# Reading a designed interface on an Hsp90 activator protein

The target is the heat shock protein Hsp90 activator from *Acidomonas methanolica*, possibly one domain of it.

Target sequence: MHERSATILIKAPHTVVWDALTSPSQIERYFFGTKLTTDWLIDSPMTFRGDYQGKTYEDRGTVLTFDPPTGLSYSYWSSFSGTEDLPATRLIIRYVLERFLHELNR

The binder is a 64-residue miniprotein.

Starting binder sequence: MFIFPPNAKVRKIPASGGEPPAVTFTDTSDKPGLAELAAKIFALLFDLEPDESAEEIYERARRL

Folding the sequences together gives this model.
């Protein structure tokens, strides 16, 4: 099992960044009309639906952790992956947001 | 995930003021560079040029 990560500074307020990652209305507004359905409850299903080149698609996930406003994780299967949606074919996705200036002094 | 087709429609996320976060994207993909690409694409949503296409965003992300 390999885990890959990248960290980048986002030049926007923390709350705006968190909403862009988690809010169905913000994601649909900014990200090619992808419709996220989730209640962010642990173990609940997630769907990512939209249209691409005249075809509807539905990617699926399950909420694993949800610690607003700093972190979340979910399992994820893409309908474009060419695989069946099974536990073994899903990715684990995680986002962590850290405040830059003051987190080091705690 | 913030990986999208090259001809998708994307809009700038408006932002003002406040403390910026460092955001860490992690995934268990077998594909190298997936988390790095997703992080760069997401950051560009806050700094899009006018009328920038998804393909142009994708190309900019690869240069970062």
């Amino acid at each position: 099992m390999h885990e890959r990560s990248a960290t980048i500074l986002i030049k926007a307020p923390h709350t705006v960044v968190w909403d862009a990652l988690t809010s169905p209305s913000q994601i649909e507004r900014y990200f090619f009309g992808t419709k996220l359905t989730t209640d962010w409850l642990i173990d609940s299903p997630m769907t990512f639906r939209g249209d691409y080149q005249g075809k509807t698609y539905e990617d699926r996930g399950t909420v694993l952790t949800f610690d607003p406003p700093t972190g979340l994780s979910y399992s994820y299967w893409s309908s474009f992956s060419g695989t069946e949606d099974l536990p073994a074919t899903r990715l684990i996705i995680r986002y962590v947001l850290e405040r830059f200036l003051h987190e080091l002094n705690r | 995930m913030f990986i999208f087709p090259p001809n998708a429609k994307v809009r700038k996320i408006p932002a003002s003021g406040g403390e910026p976060p460092a955001v860490t994207f992690t995934d268990t993909s077998d594909k190298p560079g997936l988390a790095e690409l997703a992080a760069k694409i997401f950051a560009l949503l806050f700094d899009l040029e006018p009328d920038e296409s998804a393909e142009e965003i994708y190309e900019r992300a690869r240069r970062l």

Every structure here is a computer model, and every binding outcome is a prediction scored from such models, not a measurement.

In the starting model, binder residues 21–28 form an extended stretch that pairs, backbone to backbone, with two target strands: R4 to I10 on one side and I92 to E98 on the other. The binder's first helix lies over I8, I10, V17, A20 and L21 of the target, with F42 and F46 facing that greasy patch. The binder's N-terminal loop runs past the target's aromatic residues, among them Y30, F31 and Y52.

Each design below changes the parent, meaning the best design so far. Try to guess each answer before reading on.

## 1. Along the pairing strand

What does P6K + P21T + A22V + D27T do to binding? Predicted binding is enhanced, and this design becomes the parent. T21 keeps P21's backbone bond with I10 and its packing on H14, V17 and L97. It adds a backbone bond with A12, and its side chain bonds to the backbone of A12 and H14. V22 now packs on E98, and T27's side chain reaches the backbone of I92. K6 makes no steady contact. Threonine's hydroxyl probably helps at this polar strand edge, though four changes share the credit.

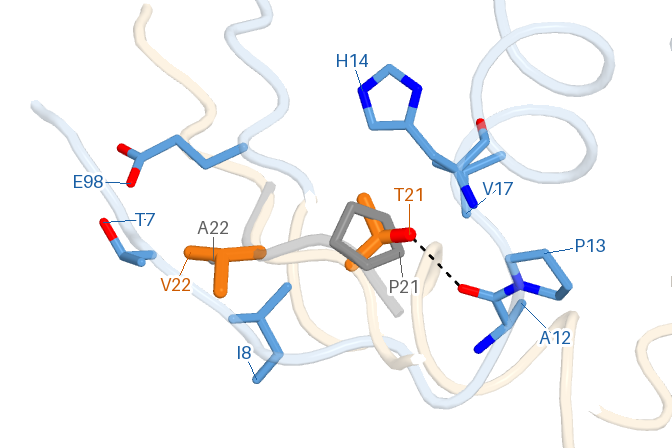
Close-up of P21T and A22V, old side chains gray, new ones orange, and target residues including A12, H14 and E98 blue. Dashes in these pictures mark polar contacts in a single prediction; a bond that most other predictions lack is treated as absent in the text.

## 2. The first residue

Is M1N an upgrade over the parent for binding? No, the prediction is a downgrade, so the parent stays. In the parent, M1's backbone hydrogen-bonds to Y74 and Y95 of the target. N1 holds neither and finds no steady contact. A likely reason is that polar asparagine anchors this chain end less well than greasy methionine.

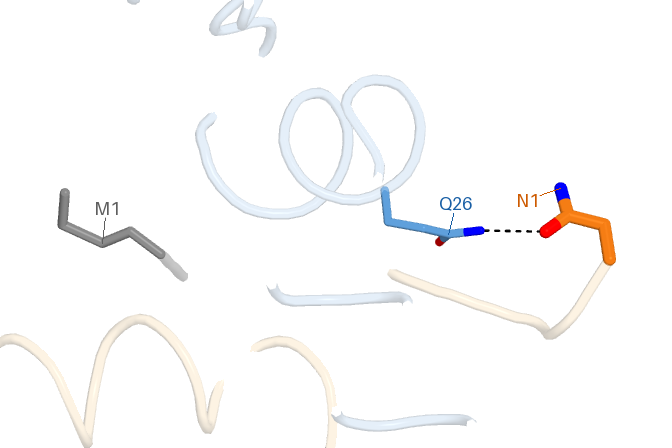
Close-up of M1N, the old binder laid onto the new pose, with target residue Q26.

## 3. Two loops at once

What consequence does N7M + P20T have for binding? It becomes much weaker by prediction, and the parent is kept. N7 only grazed Y52 and Q53, and M7 touches nothing steadily. T20 stays on L9 and gains hydrogen bonds to F100 and H102, but gives up P20's packing on F100. The whole pose shifts: M1 loses its bond to Y95, and P5 leaves Y52. Perhaps the new polar bonds don't repay that lost contact; the pair can't be separated.

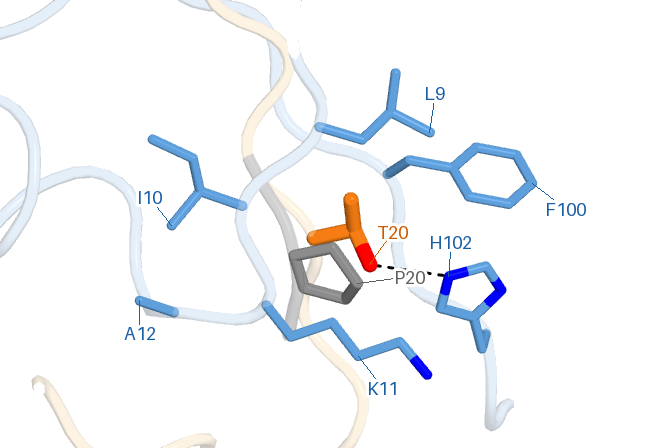
Close-up of P20T, with target residues including L9, F100 and H102.

## 4. The same loop, a smaller residue

How does N7G + S53T look for binding? Promising: predicted binding improves, and this is the new parent. Neither new residue touches the target steadily, and S53 didn't either. The gains lie elsewhere: F2 now packs on Y30 and Y95, and K12's backbone bonds to R29. P14 loses Y30, and L45 loses F31. Glycine is flexible, so it may let the loop settle differently, but the contacts don't prove it.

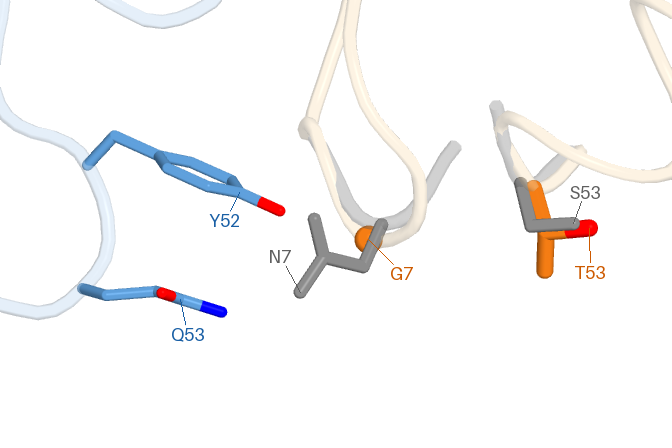
Close-up of N7G and S53T, with target residues Y52 and Q53.

## 5. Just past the strand

What does S29D do to binding? The prediction is sharply reduced binding, and the parent stands. Residue 29 sits in the loop after the strand, packing on the target's L91 both before and after. Further off, M1 loses its backbone bonds to Y74 and Y95. An acidic side chain against a greasy leucine is a plausible mismatch, since this substitution was made alone.

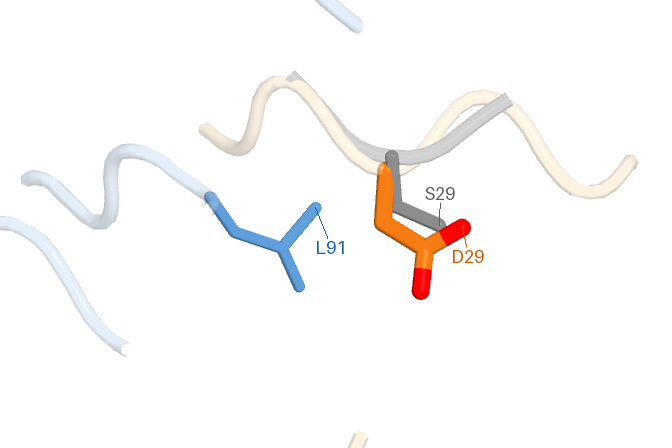
Close-up of S29D, with target residue L91.

## 6. Loop, strand and helix together

Is R11L + T24Q + A39M an upgrade for binding? No, it is predicted to be a large downgrade, and the parent remains. R11 sat near the like-charged R29; L11 escapes that but loses a backbone bond with Y30. Q24 keeps the backbone bond with V96 but not T24's hydrogen bond to T7. M39 packs on R4, S5 and A6, where A39 only skimmed A6 and I8. Glutamine's longer side chain may simply not replace threonine's at T7, but no single change can be blamed.

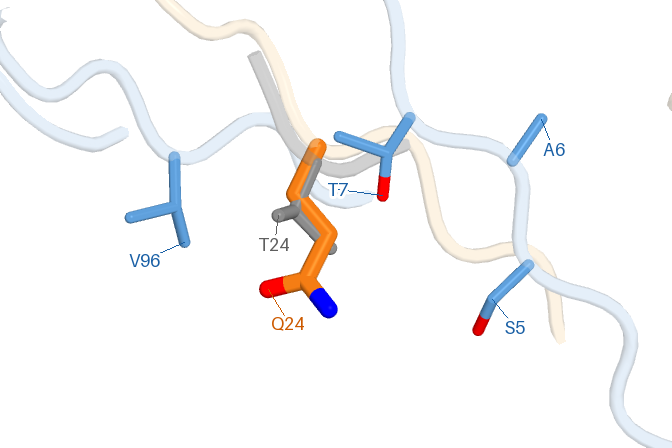
Close-up of T24Q, with target residues S5, A6, T7 and V96.

## 7. A swap between near twins

What consequence does I3L have for binding? Binding becomes stronger by prediction, and the design takes over as parent. Both isoleucine and leucine merely brush F31, in the N-terminal loop. Elsewhere M1 loses its bond to Y95, and F42 loses A20. These contacts don't explain the gain.

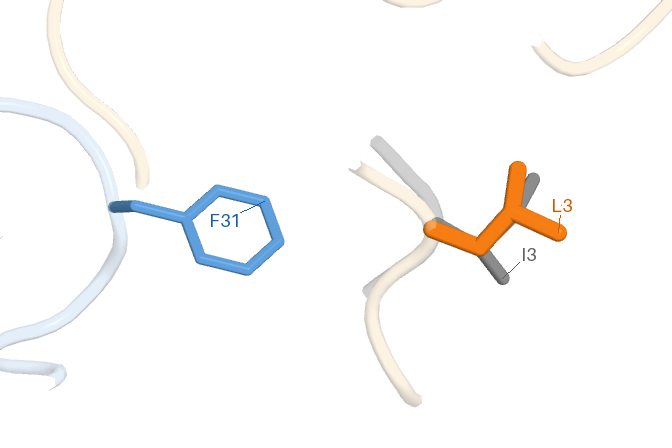
Close-up of I3L, with target residue F31.

## 8. Bulk and charge around the loop

How does F4M + V10W + I13E + L45W look for binding? Poor: the prediction is a large loss, and the parent holds. M4 drops F4's packing on F31 and F32. W10 grazes R29 instead of Y30, F31 and F32. E13 gives up A20 and Y30 for a light touch on K11. W45 keeps Y30 and adds R29. Charged glutamate is probably a poor stand-in for isoleucine beside A20, though four changes are mixed here.

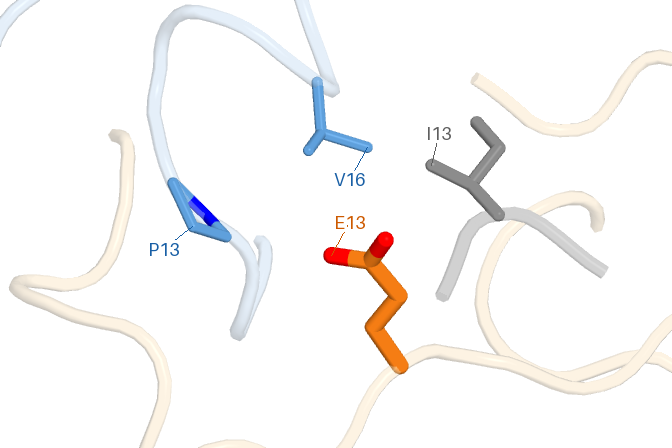
Close-up of I13E, the old binder laid onto the new pose, with target residues P13 and V16.

## 9. Two helix phenylalanines

What does F42I + F46K do to binding? Predicted binding falls steeply, and the parent is unchanged. In the parent, F42 packs on I10, V17 and L21, and F46 on I10, A12, V17 and A20. With both replaced, the model no longer places the binder with confidence, so new contacts can't be read. Lysine's charge likely suits this greasy patch badly, but the two changes came together.

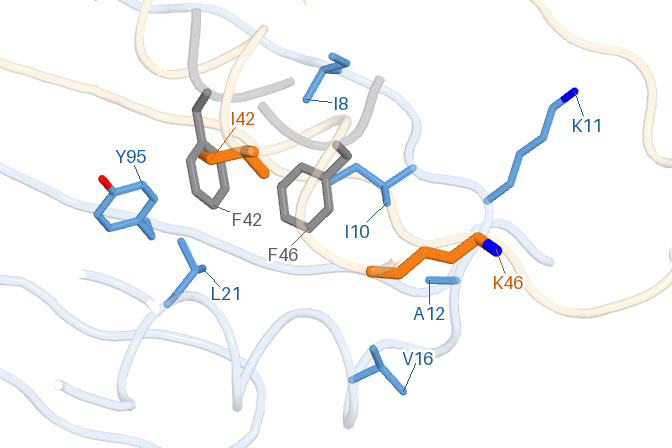
Close-up of F42I and F46K, with target residues including I10, A12 and L21.

## 10. Four contact positions

Is I13Q + P20Y + T21I + A35Y an upgrade for binding? No, it is predicted to be far worse, and the parent survives. I13 packed on A20 and Y30, P20 on L9 and F100, and A35 on R4 and S5, while T21 bonded to I10, A12 and H14. The new model gives no trustworthy placement. Isoleucine can't supply T21's side-chain hydrogen bonds, which may contribute, but the blame is shared.

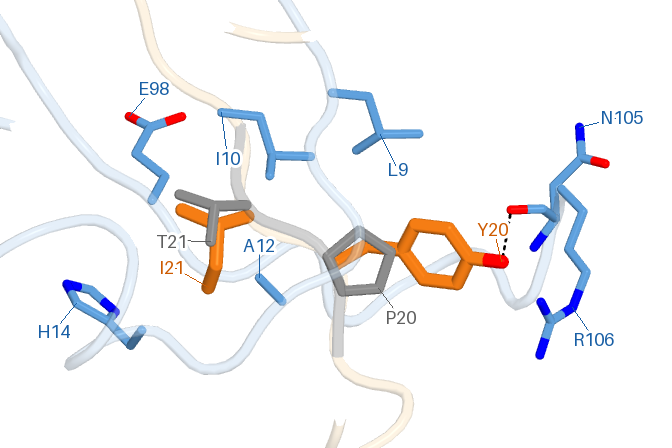
Close-up of T21I and P20Y, with target residues including L9, A12 and H14.

## 11. Like for like

What consequence does D30E + K31R + I57L have for binding? It becomes stronger by prediction, and this design is the new parent. E30 skims H2 and R4 just as D30 did, R31 loses K31's faint touch on R4, and residue 57 makes no steady contact either way. M1 regains its bond to Y95 and F42 regains A20, while F2 loses L21 and Y95. Each swap preserves charge or greasiness, which may explain why little is disturbed, but not why binding improves.

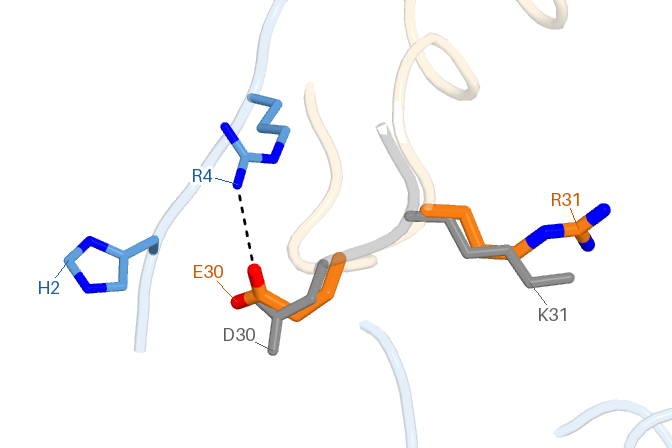
Close-up of D30E and K31R, with target residues H2 and R4.

## 12. A loop proline

How does P5L + A38G look for binding? Poor: a large predicted loss, so the parent stays. P5 packed on F32 and Y52; L5 packs on F31 instead. A38, in the helix, touches nothing before or after. F2 loses Y30, F4 loses F31, and M1 loses its bond to Y74. Leucine is less rigid than proline, which may loosen the loop, though A38G could also matter.

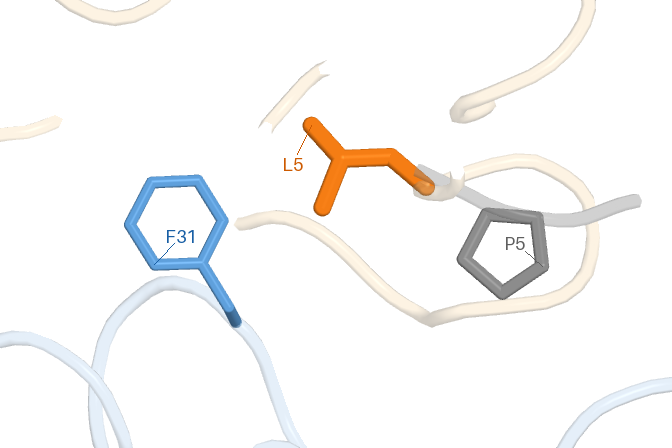
Close-up of P5L, the old binder laid onto the new pose, with target residue F31.

## 13. Greasy everywhere

What does P5L + T21I + A35L + F46I do to binding? Binding is greatly reduced by prediction, and the parent is retained. I21 keeps its backbone bond with I10 but loses every bond to A12 and H14. I46 loses V17 and A20, L5 loses Y52, and L35 trades R4 for A6. M1's backbone bonds go too. Isoleucine's lack of a hydroxyl accounts for the lost side-chain bonds, and probably for part of the decline.

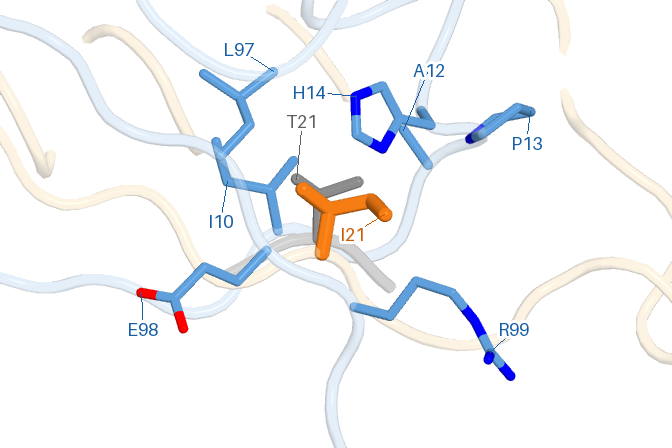
Close-up of T21I, with target residues including I10, A12 and H14.

## 14. Adding hydroxyls

Is F4L + A15Y + F42Y an upgrade for binding? No, it is a large downgrade by prediction, and the parent persists. Y15 gains packing on K11 and P13 and a side-chain bond to K11's backbone. Y42 hydrogen-bonds to Y95 but leaves I10, V17 and A20. L4 loses F32. A polar hydroxyl probably sits uneasily in the greasy patch under residue 42, though three changes are tangled together.

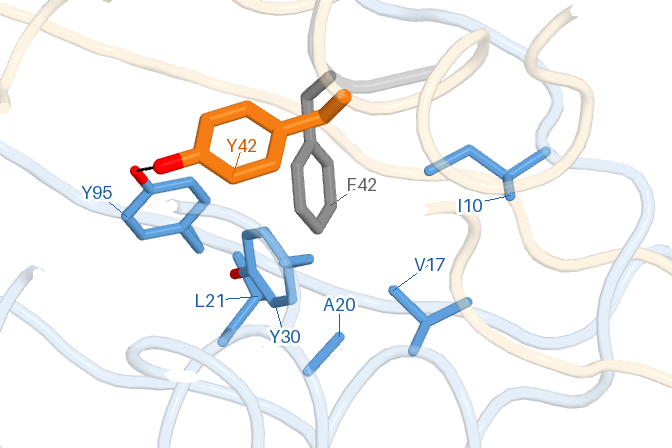
Close-up of F42Y, with target residues including I10, V17 and Y95.

## 15. A larger aromatic

What consequence does F42W have for binding? Binding becomes much weaker by prediction, and the parent stays. This time the substitution stands alone. W42 keeps A20 and L21 and gains F31 and Y95, including a hydrogen bond to Y95, yet loses I10 and V17. M1's backbone bonds disappear as well. Tryptophan is probably too large for the space phenylalanine fills.

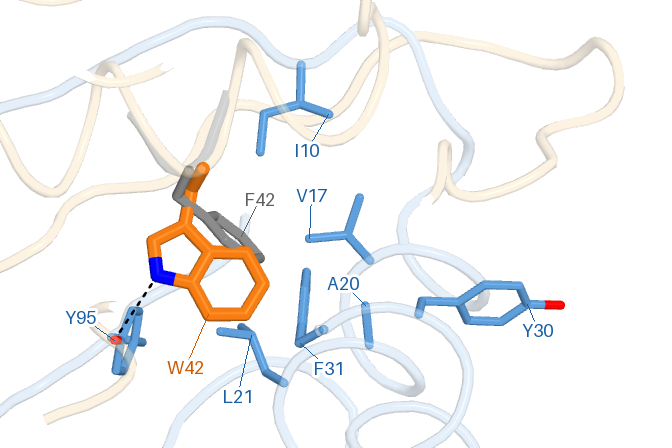
Close-up of F42W, with target residues including I10, V17 and Y95.

## 16. A salt bridge on offer

How does I13E + G18A + E36N look for binding? Poor: predicted binding drops heavily, and the parent is kept. E13 forms a salt bridge with K11 but abandons A20 and Y30. A18 packs on P13, which G18 only grazed, and N36 swaps E36's packing on A6 for a faint touch on R4. The pose shifts and M1 comes loose. The salt bridge may not repay the lost greasy contact, but the changes are joined.

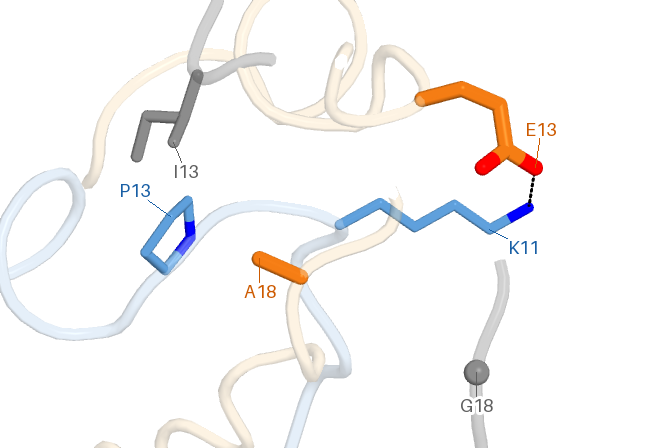
Close-up of I13E and G18A, the old binder laid onto the new pose, with target residues K11 and P13.

## 17. Strand residues again

What does K6I + T21M + F25A + T26L do to binding? The prediction is a severe reduction, and the parent stands. K6's backbone bonded to Y52, T21 to I10, A12 and H14, and T26's side chain to S5, while F25 packed on I93 and Y95. The new model offers no dependable pose. Alanine is too small to replace F25's aromatic packing, one likely cause among four changes.

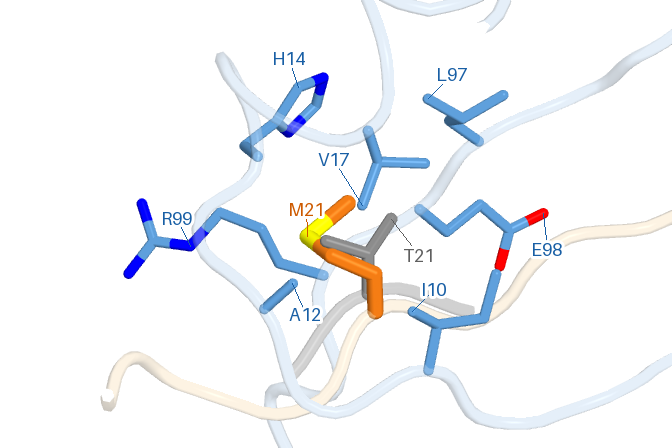
Close-up of T21M, with target residues including I10, A12 and H14.

The overall best is therefore the design from section 11, predicted to bind far better than the start.

Final binder sequence: MFLFPKGAKVRKIPASGGEPTVVTFTTTSERPGLAELAAKIFALLFDLEPDETAEELYERARRL

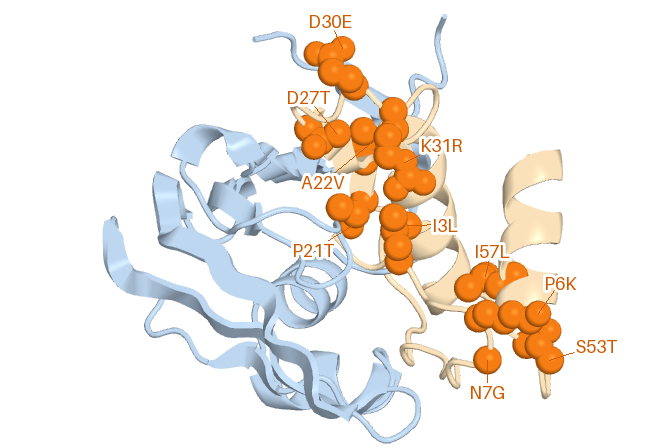
The whole final complex, target pale blue and binder pale orange, with side chains that differ from the start as orange spheres.

## What this target wants from a binder

The predictions favor a strand that pairs with both target strands, with threonine at position 21 to bond with A12 and H14. Isoleucine and methionine there appear only in designs that fall far behind, always with other changes.

On the helix, they favor phenylalanine at 42, against I10, V17, A20 and L21. Tryptophan alone is much worse; isoleucine and tyrosine fail in company. Phenylalanine also looks best at 46, where lysine and isoleucine were tried only in groups.

Position 13 seems to want a greasy side chain near A20 and Y30: glutamate and glutamine both accompany large losses. In the N-terminal loop, keeping M1, F4 and P5 looks wise, though only M1 was tested alone. Avoid an acid at 29, beside L91.

Finally, an extra hydrogen bond or salt bridge is no guarantee of better predicted binding if greasy packing is lost. And some gains, such as I3L, have no visible explanation in the contacts.